A nanobody against the flagellar protein FliT

The target was the flagellar protein FliT from an unclassified Mariprofundus, possibly one domain of it: MKTSPDAVQDQISGCLKALDGLNRCIRGRNWAKLGERDRALNSAMNQLQISVEKLPNLDDNLISQLQSLNLQFRRTQRKLSSLIRAAESDIASLEKGMRKVAMIREALDG

The starting binder was a nanobody of 114 residues: DVQLQESGGGLVQAGGSLRLSCAASGSVSSLNSMGWWRQAPGKEREFVARIFGGGLILLADSVKGRFTISIDSAENTLALQMNRLKPEDTAVYYCFAEDDDEYWGQGTQVTVSS

Predicted starting complex, target first:
């Protein structure tokens, strides 16, 4: 398969579209689609990495775009991790509350 | 906090051109990206164009070759040059900016008559 700078540019655009989709899921707390969108993004990034590794040389413009894309990717991954950690904390608080309710209910029965 | 103010909308004949502008003010130094979305009557808001740092530009397929996005970093002004306009480009166009939060303008109406 021939790899060209133009093909890599198209792949960068695809990655940005996938990033946008995932970021909207994160902001909207769309838990149902998060997994699908995360997998789509990682697949697109992996394909881009493979294509970039096959290019003989990278010009400065392409390097700058790849660096910027990587920053956007890392930024999105940090947001996703933060969302997951917040959800885990909320679940822990709810479990603690449910244990307190169970204790009160037992006290009232006794 | 970031405030966005759109301008440049209006009525234009099919095949014509318009240039939208969006002035950003407030805490603009940390913005990650700016862009444009649009919403036609009875339809969901749809992506049009977005520009990131480092020269990354993303355009919707429906506007590639016709629309150009640019930013004047010194004035924090986003522009959308819209050429060869079609009736299906009729919509309210919203300026969008983003850091950890999303910021939206009030929208400007673009109407393309046949």
């Amino acid at each position: 398969m021939k790899t060209s700078p133009d093909a890599v540019q198209d792949q960068i655009s695809g990655c940005l579209k996938a990033l946008d989709g995932l970021n909207r899921c994160i902001r909207g707390r769309n838990w149902a689609k998060l997994g699908e969108r995360d997998r789509a993004l990682n697949s697109a990034m992996n394909q881009l990495q493979i294509s970039v590794e096959k290019l003989p040389n990278l010009d400065d413009n392409l390097i700058s775009q790849l660096q910027s894309l990587n920053l956007q990717f890392r930024r999105t991954q940090r947001k996703l991790s933060s969302l997951i950690r917040a959800a885990e904390s909320d679940i822990a608080s709810l479990e603690k509350g449910m244990r307190k309710v169970a204790m009160i209910r037992e006290a009232l029965d006794g | 906090d970031v405030q966005l103010q759109e301008s440049g909308g209006g009525l234009v004949q099919a095949g014509g051109s318009l240039r939208l502008s969006c002035a950003a003010s407030g805490s603009v130094s940390s913005l990650n990206s700016m862009g444009w979305w649009r919403q036609a009557p009875g339809k969901e808001r749809e992506f049009v164009a977005r520009i990131f740092g480092g020269g990354l530009i993303l355009l919707a397929d429906s506007v590639k070759g016709r629309f150009t996005i640019s930013i004047d970093s010194a004035e924090n002004t986003l522009a959308l040059q819209m050429n060869r306009l079609k009736p299906e480009d009729t919509a309210v166009y919203y300026c969008f900016a983003e850091d950890d939060d999303e910021y939206w303008g009030q929208g400007t109406q673009v109407t393309v008559s046949s």

The site lay on the target's helices. In the starting model, the binder's CDR2 set F52, L56 and L58 around the target's L16 and paired R50 with its D20, while acidic CDR3 residues met the target's R27, R75 and K79. Residues are numbered sequentially along each chain, not by an antibody scheme.

Every structure and every outcome described here came from computation, not from measurement. Each mutant was made from the best design so far, called the template, and compared with it.

1. L56->P underperformed the starting design in silico. The binder's L56, in CDR2, had rested against the target's L16, Q65, S68 and L69, and with proline no reliable complex emerged. Proline is shorter and restricts the backbone, so it probably could not fill the same space. Leucine stayed.

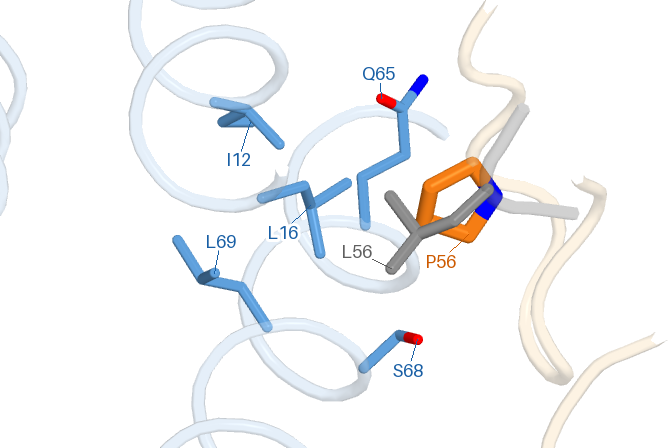
L56->P beside the target's L16, Q65, S68 and L69, with the old side chain gray, the new one orange and target residues blue. The close-ups each come from a single predicted structure, whose polar contacts are dashed; some don't hold up in repeat predictions, and the text doesn't count them.

2. R50->Y + F52->P was a far poorer predicted binder. In CDR2, R50 had formed a salt bridge with the target's D20, and F52 had lain against its L16 and Q72. The mutant could not be placed with confidence. It gave up a charge pair and an aromatic contact together, so neither mutation could be blamed alone.

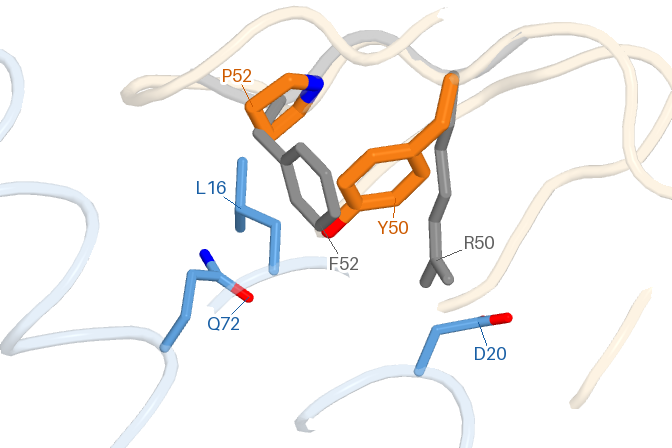
R50->Y + F52->P laid onto the template's pose, with the target's L16, D20 and Q72.

3. G55->N outperformed the template in silico. This CDR2 glycine had made no lasting contact, whereas asparagine hydrogen-bonded to the target's S64 and S68. An amide suits serine hydroxyls, and these bonds plausibly explained the gain. Elsewhere, the binder's G53 lost its backbone bond to S68, and its framework K64 no longer sat near the target's like-charged K17. This mutant became the template.

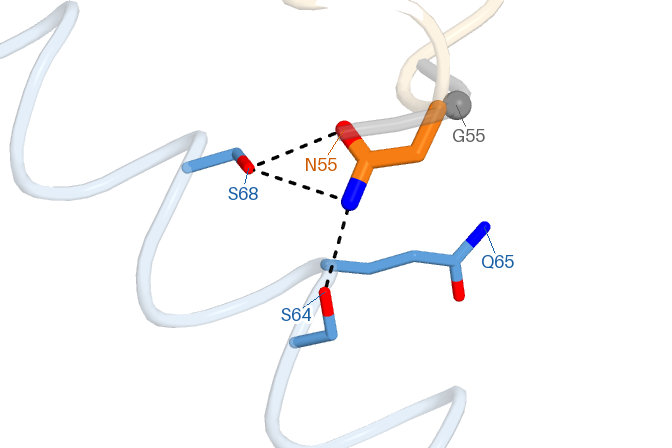
G55->N with the target's S64, Q65 and S68.

4. With E98->I, predicted affinity was much lower. The binder's E98, in CDR3, had been paired with the target's K79, and the isoleucine mutant found no dependable binding mode. The cause might have been the missing charge or the arrival of a branched, greasy side chain beside a basic patch; this mutant alone could not distinguish them.

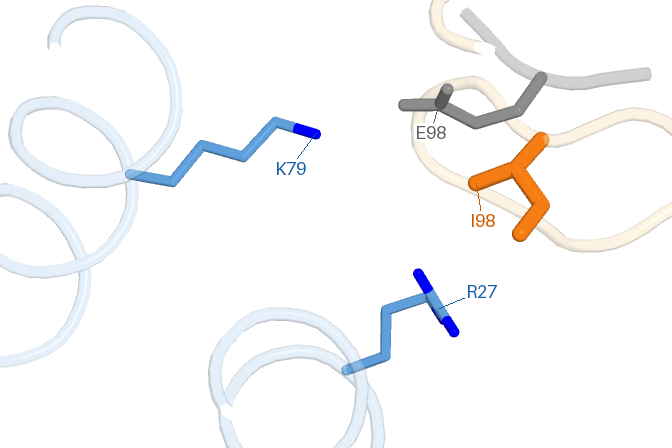
E98->I with the target's R27 and K79.

5. L58->F was predicted to be severely damaging. Leucine at this CDR2 position had touched the target's S13, L16 and K17, and phenylalanine left the docking uncertain. Both are hydrophobic, so the likelier problem was shape: a broad, rigid ring may not settle where an aliphatic chain can.

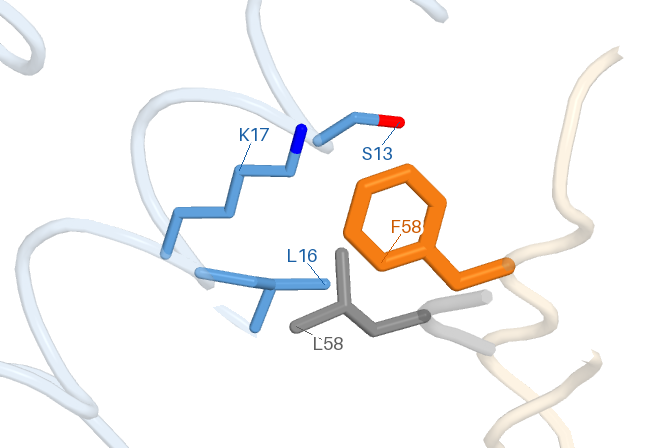
L58->F with the target's S13, L16 and K17.

6. F52->H + N55->D underperformed by a wide margin in silico. The binder's F52 had covered the target's L16 and Q72, and N55 had bonded to S64 and S68. The mutant had no trustworthy pose. Histidine is a smaller, more polar ring, and aspartate trades a hydrogen-bond donor for a negative charge; either could have been responsible.

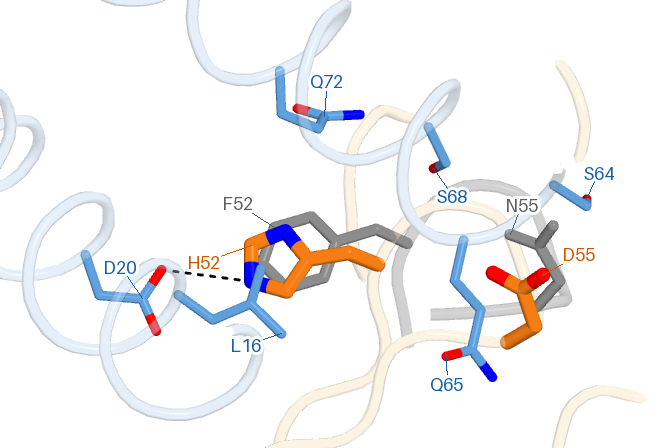
F52->H + N55->D with target residues including L16, S64, S68 and Q72.

7. L56->V made a much poorer predicted binder. Leucine's contacts with the target's L16, Q65, S68 and L69 gave way to an unresolved interface. Valine is also hydrophobic, but it is one carbon shorter and branches next to the backbone, which suggested that this position needed leucine's reach and shape.

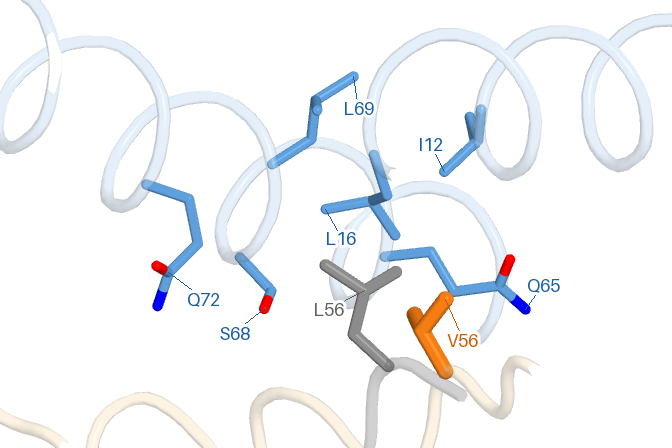
L56->V among target residues including L16, Q65, S68 and L69.

8. For E102->R, predicted affinity fell steeply. The binder's E102, in CDR3, had lain against the target's R27 and formed a salt bridge with it. After the charge reversal, no convincing complex was modelled. Repulsion between two arginines, in place of an attraction, was the natural inference.

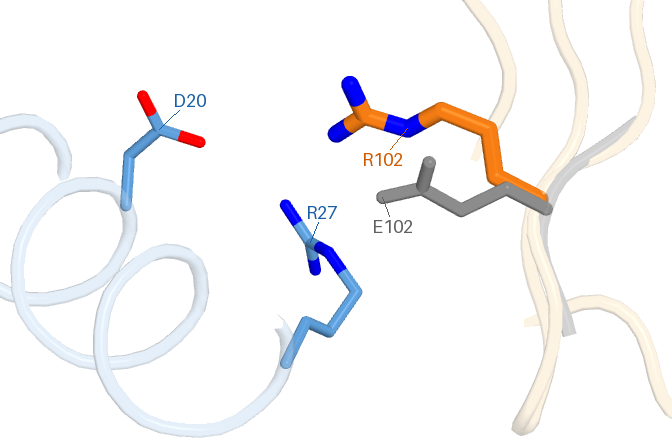
E102->R laid onto the template's pose, with the target's D20 and R27.

9. R50->N + L56->S was predicted to be highly damaging. Asparagine could not reproduce R50's salt bridge to the target's D20, and small, polar serine offered little to the L16 and L69 that leucine had touched. The mutant's position on the target was unsettled, and the two effects could not be separated.

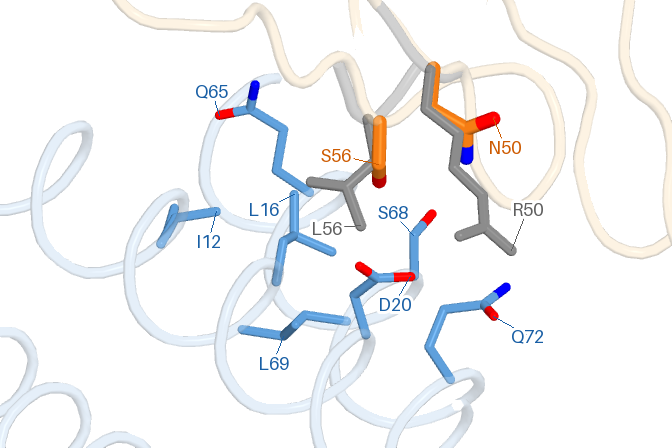
R50->N + L56->S laid onto the template's pose, with target residues including L16, D20 and L69.

10. E102->S underperformed in silico. Where glutamate had paired with the target's R27, serine made no persistent contact. The penalty was milder than with arginine, consistent with the idea that removing an attraction costs less than turning it into a repulsion. The template still carried only G55->N.

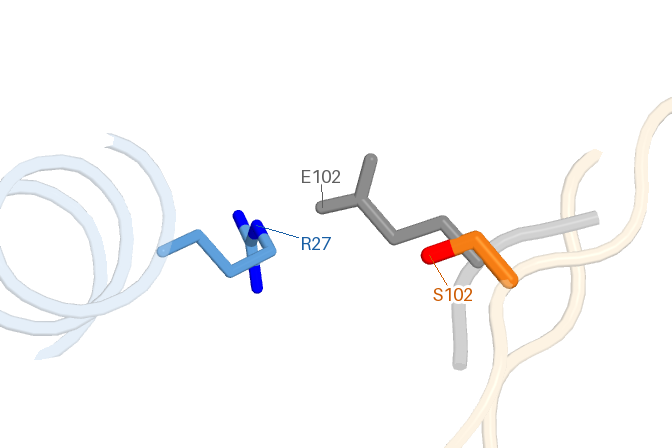
E102->S with the target's R27.

11. V28->I + L58->R was a better predicted binder. Position 28, in CDR1, had no stable contact with the target before or after. R58 kept leucine's contacts with the target's L16 and K17 but not S13, and brought its positive charge close to K17. Arginine's flexible stem may have fitted where phenylalanine's ring had not. Nearby, the binder's N55 gained a hydrogen bond to N61 and a backbone bond to Q65 while losing S68, and L56 lost touch with Q65. These mixed changes did not clearly explain the gain, and neither mutation was tested alone. Both were carried forward.

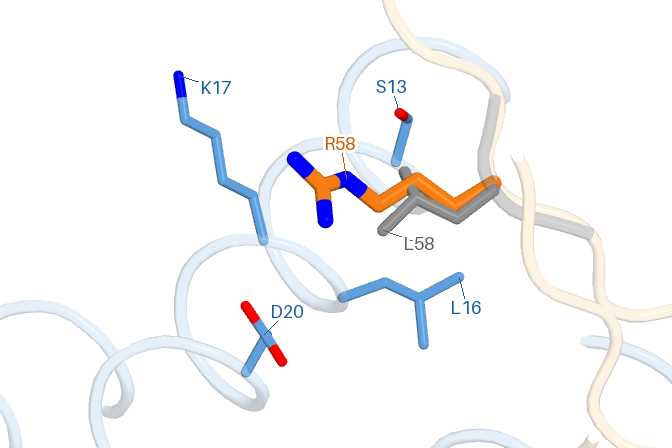
L58->R with the target's S13, L16, K17 and D20.

12. With I57->W, predicted affinity dropped sharply. The isoleucine, in CDR2, had only grazed the target's L16, and the tryptophan mutant could not be docked reliably. So slight a contact did not account for the loss; the large ring may have disturbed the loop in this template.

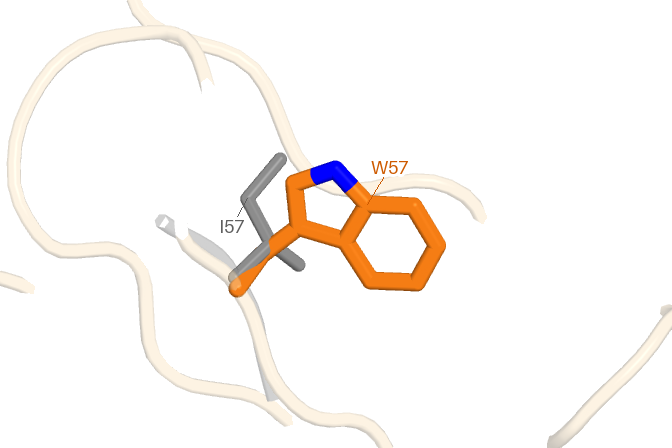
I57->W, with no target residue close enough to be drawn.

13. G53->P was predicted to be tolerated, performing about as well as the template. Glycine had no consistent contact here, while the proline's backbone hydrogen-bonded to the target's S68. The binder's N55 lost its bonds to N61 and S64, and R58 no longer held its charge near K17. Gains and losses appeared to cancel, and the mutation was not kept.

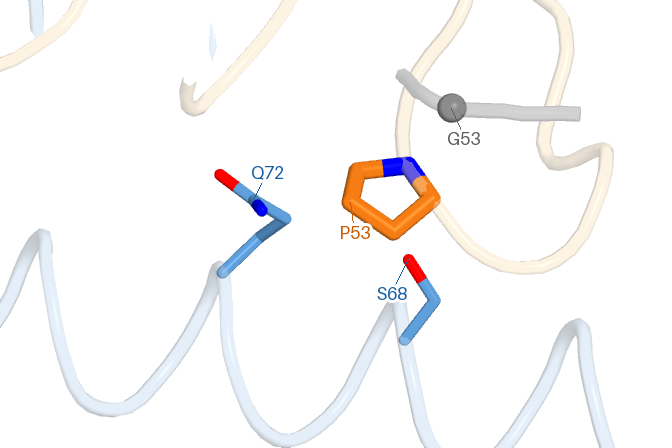
G53->P with the target's S68 and Q72.

14. F52->L + L56->S greatly underperformed in silico. The binder's F52 had met the target's L16 and Q72, and L56 its L16, S68 and L69. With both side chains made smaller, the prediction settled on no clear arrangement. Thinner cover over L16 was a reasonable explanation, though each mutation's share was unknown.

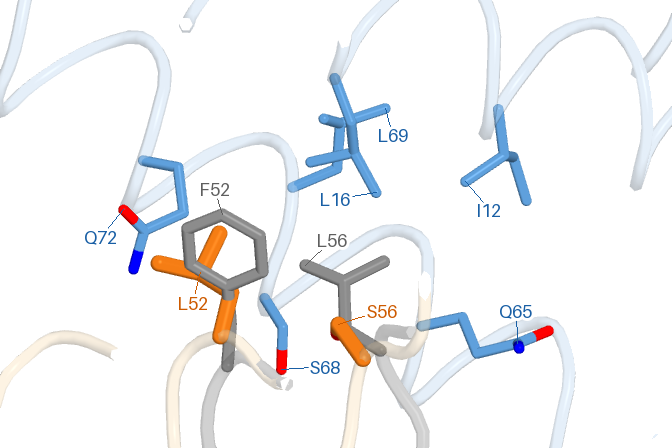
F52->L + L56->S laid onto the template's pose, with target residues including L16, S68, L69 and Q72.

15. L56->M was a far poorer predicted binder. Methionine is hydrophobic and close to leucine in size, yet no credible pose replaced leucine's fit against the target's L16, S68 and L69. Together with proline and valine, this suggested that the spot selected for leucine's particular branched shape, beyond greasiness alone.

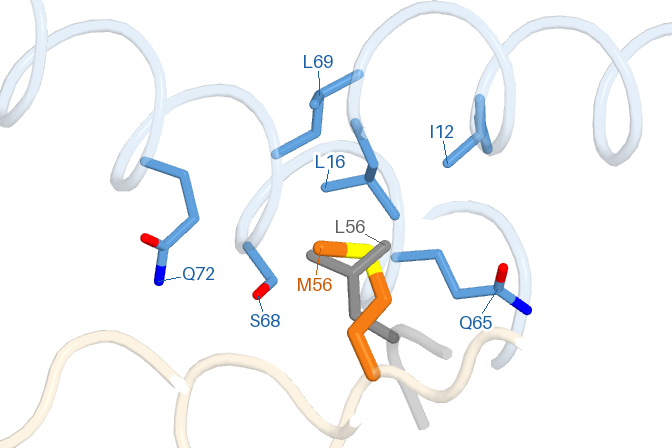
L56->M among target residues including L16, S68 and L69.

16. E98->G was predicted to be advantageous. In this template the binder's E98 had paired with the target's R75, and glycine made no regular contact. Its neighbors rearranged: D99 exchanged a backbone bond to R75 for a salt bridge, D100 lost its own bridge to R75, and N32 gained a hydrogen bond to that arginine. R58 formed a salt bridge with the target's D20, and its charge left the vicinity of K17. The acid at 98 was therefore dispensable here. Glycine may have let CDR3 adjust in a way that isoleucine had not, although the two were tried on different templates. The mutation was kept.

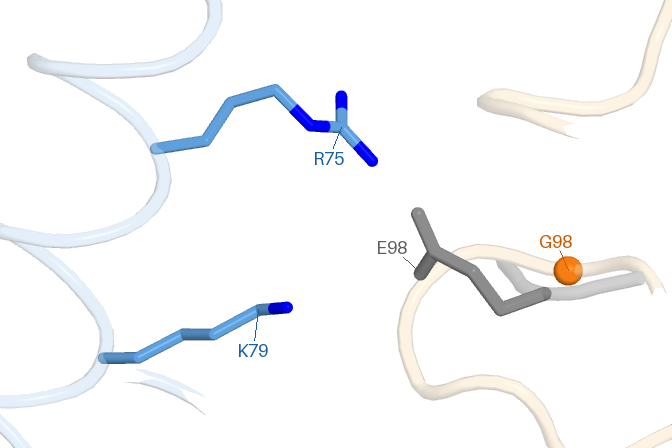
E98->G with the target's R75 and K79.

17. G53->P + I57->W outperformed the template in silico. P53 again made a backbone bond to the target's S68, where glycine had made none, and W57 lay against Q9, in place of isoleucine's faint touch on L16. The binder's G54 gained a backbone bond to S64 and R58 reached S13, although D101 came near the target's like-charged D20. Singly, on the previous template, the proline had been neutral and the tryptophan very damaging in the predictions. Proline may have shaped CDR2 to accommodate the ring, but E98->G was now present too and could have contributed. Both mutations were kept.

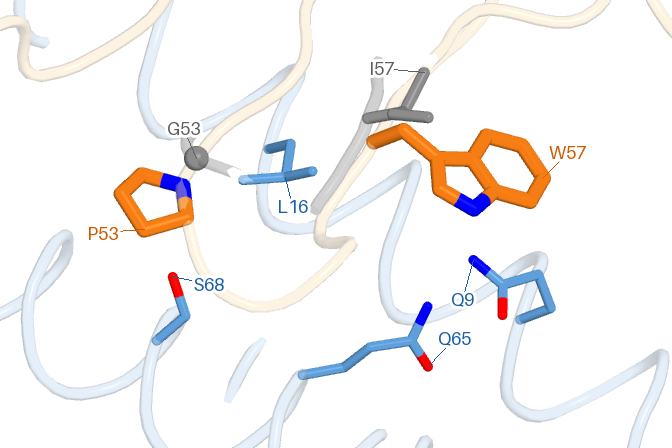
G53->P + I57->W with the target's Q9, L16, Q65 and S68.

That last mutant was the best design overall. It carried V28->I + G53->P + G55->N + I57->W + L58->R + E98->G, had a confidently modelled interface, and was a far better predicted binder than the starting design.

Its sequence was: DVQLQESGGGLVQAGGSLRLSCAASGSISSLNSMGWWRQAPGKEREFVARIFPGNLWRLADSVKGRFTISIDSAENTLALQMNRLKPEDTAVYYCFAGDDDEYWGQGTQVTVSS

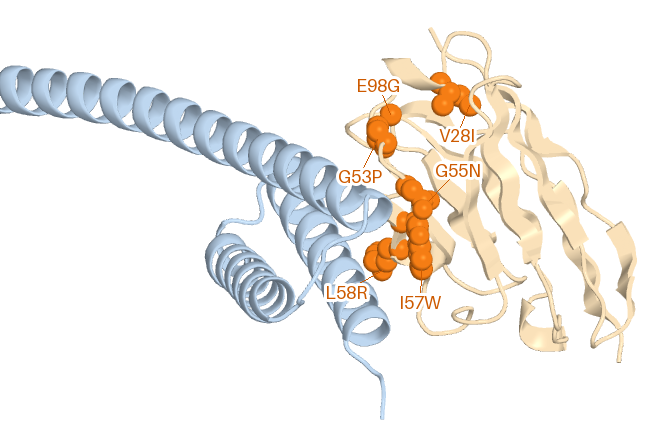
The whole final complex, with the target pale blue, the binder pale orange and the side chains that differ from the start as orange spheres.

What did this target want from a binder? The predictions favored close cover of its L16 by the binder's F52, L56 and the stem of R58. Leucine at 56 had the strongest support, since every replacement fared worse. F52, and R50 opposite the target's D20, also seemed worth keeping, though they were only ever changed alongside another residue. Along the target's N61, S64, Q65 and S68, the predictions favored hydrogen bonds from asparagine at 55 and the backbone at 53 and 54. Tryptophan at 57, against the target's Q9, was favored only in the company of P53 and G98.

Facing the target's R27, R75 and K79, the predictions favored an acidic CDR3 with glycine at 98. In the final model, D99, D100 and D101 supplied the salt bridges, with N32 of CDR1 bonding to Q72 and R75. Glutamate at 102 was preferred when tested, although it was no longer among the final contacts. The things to avoid, by these predictions, were a reshaped side chain at 56, phenylalanine at 58, isoleucine at 98, and a positive charge at 102 opposite the target's R27.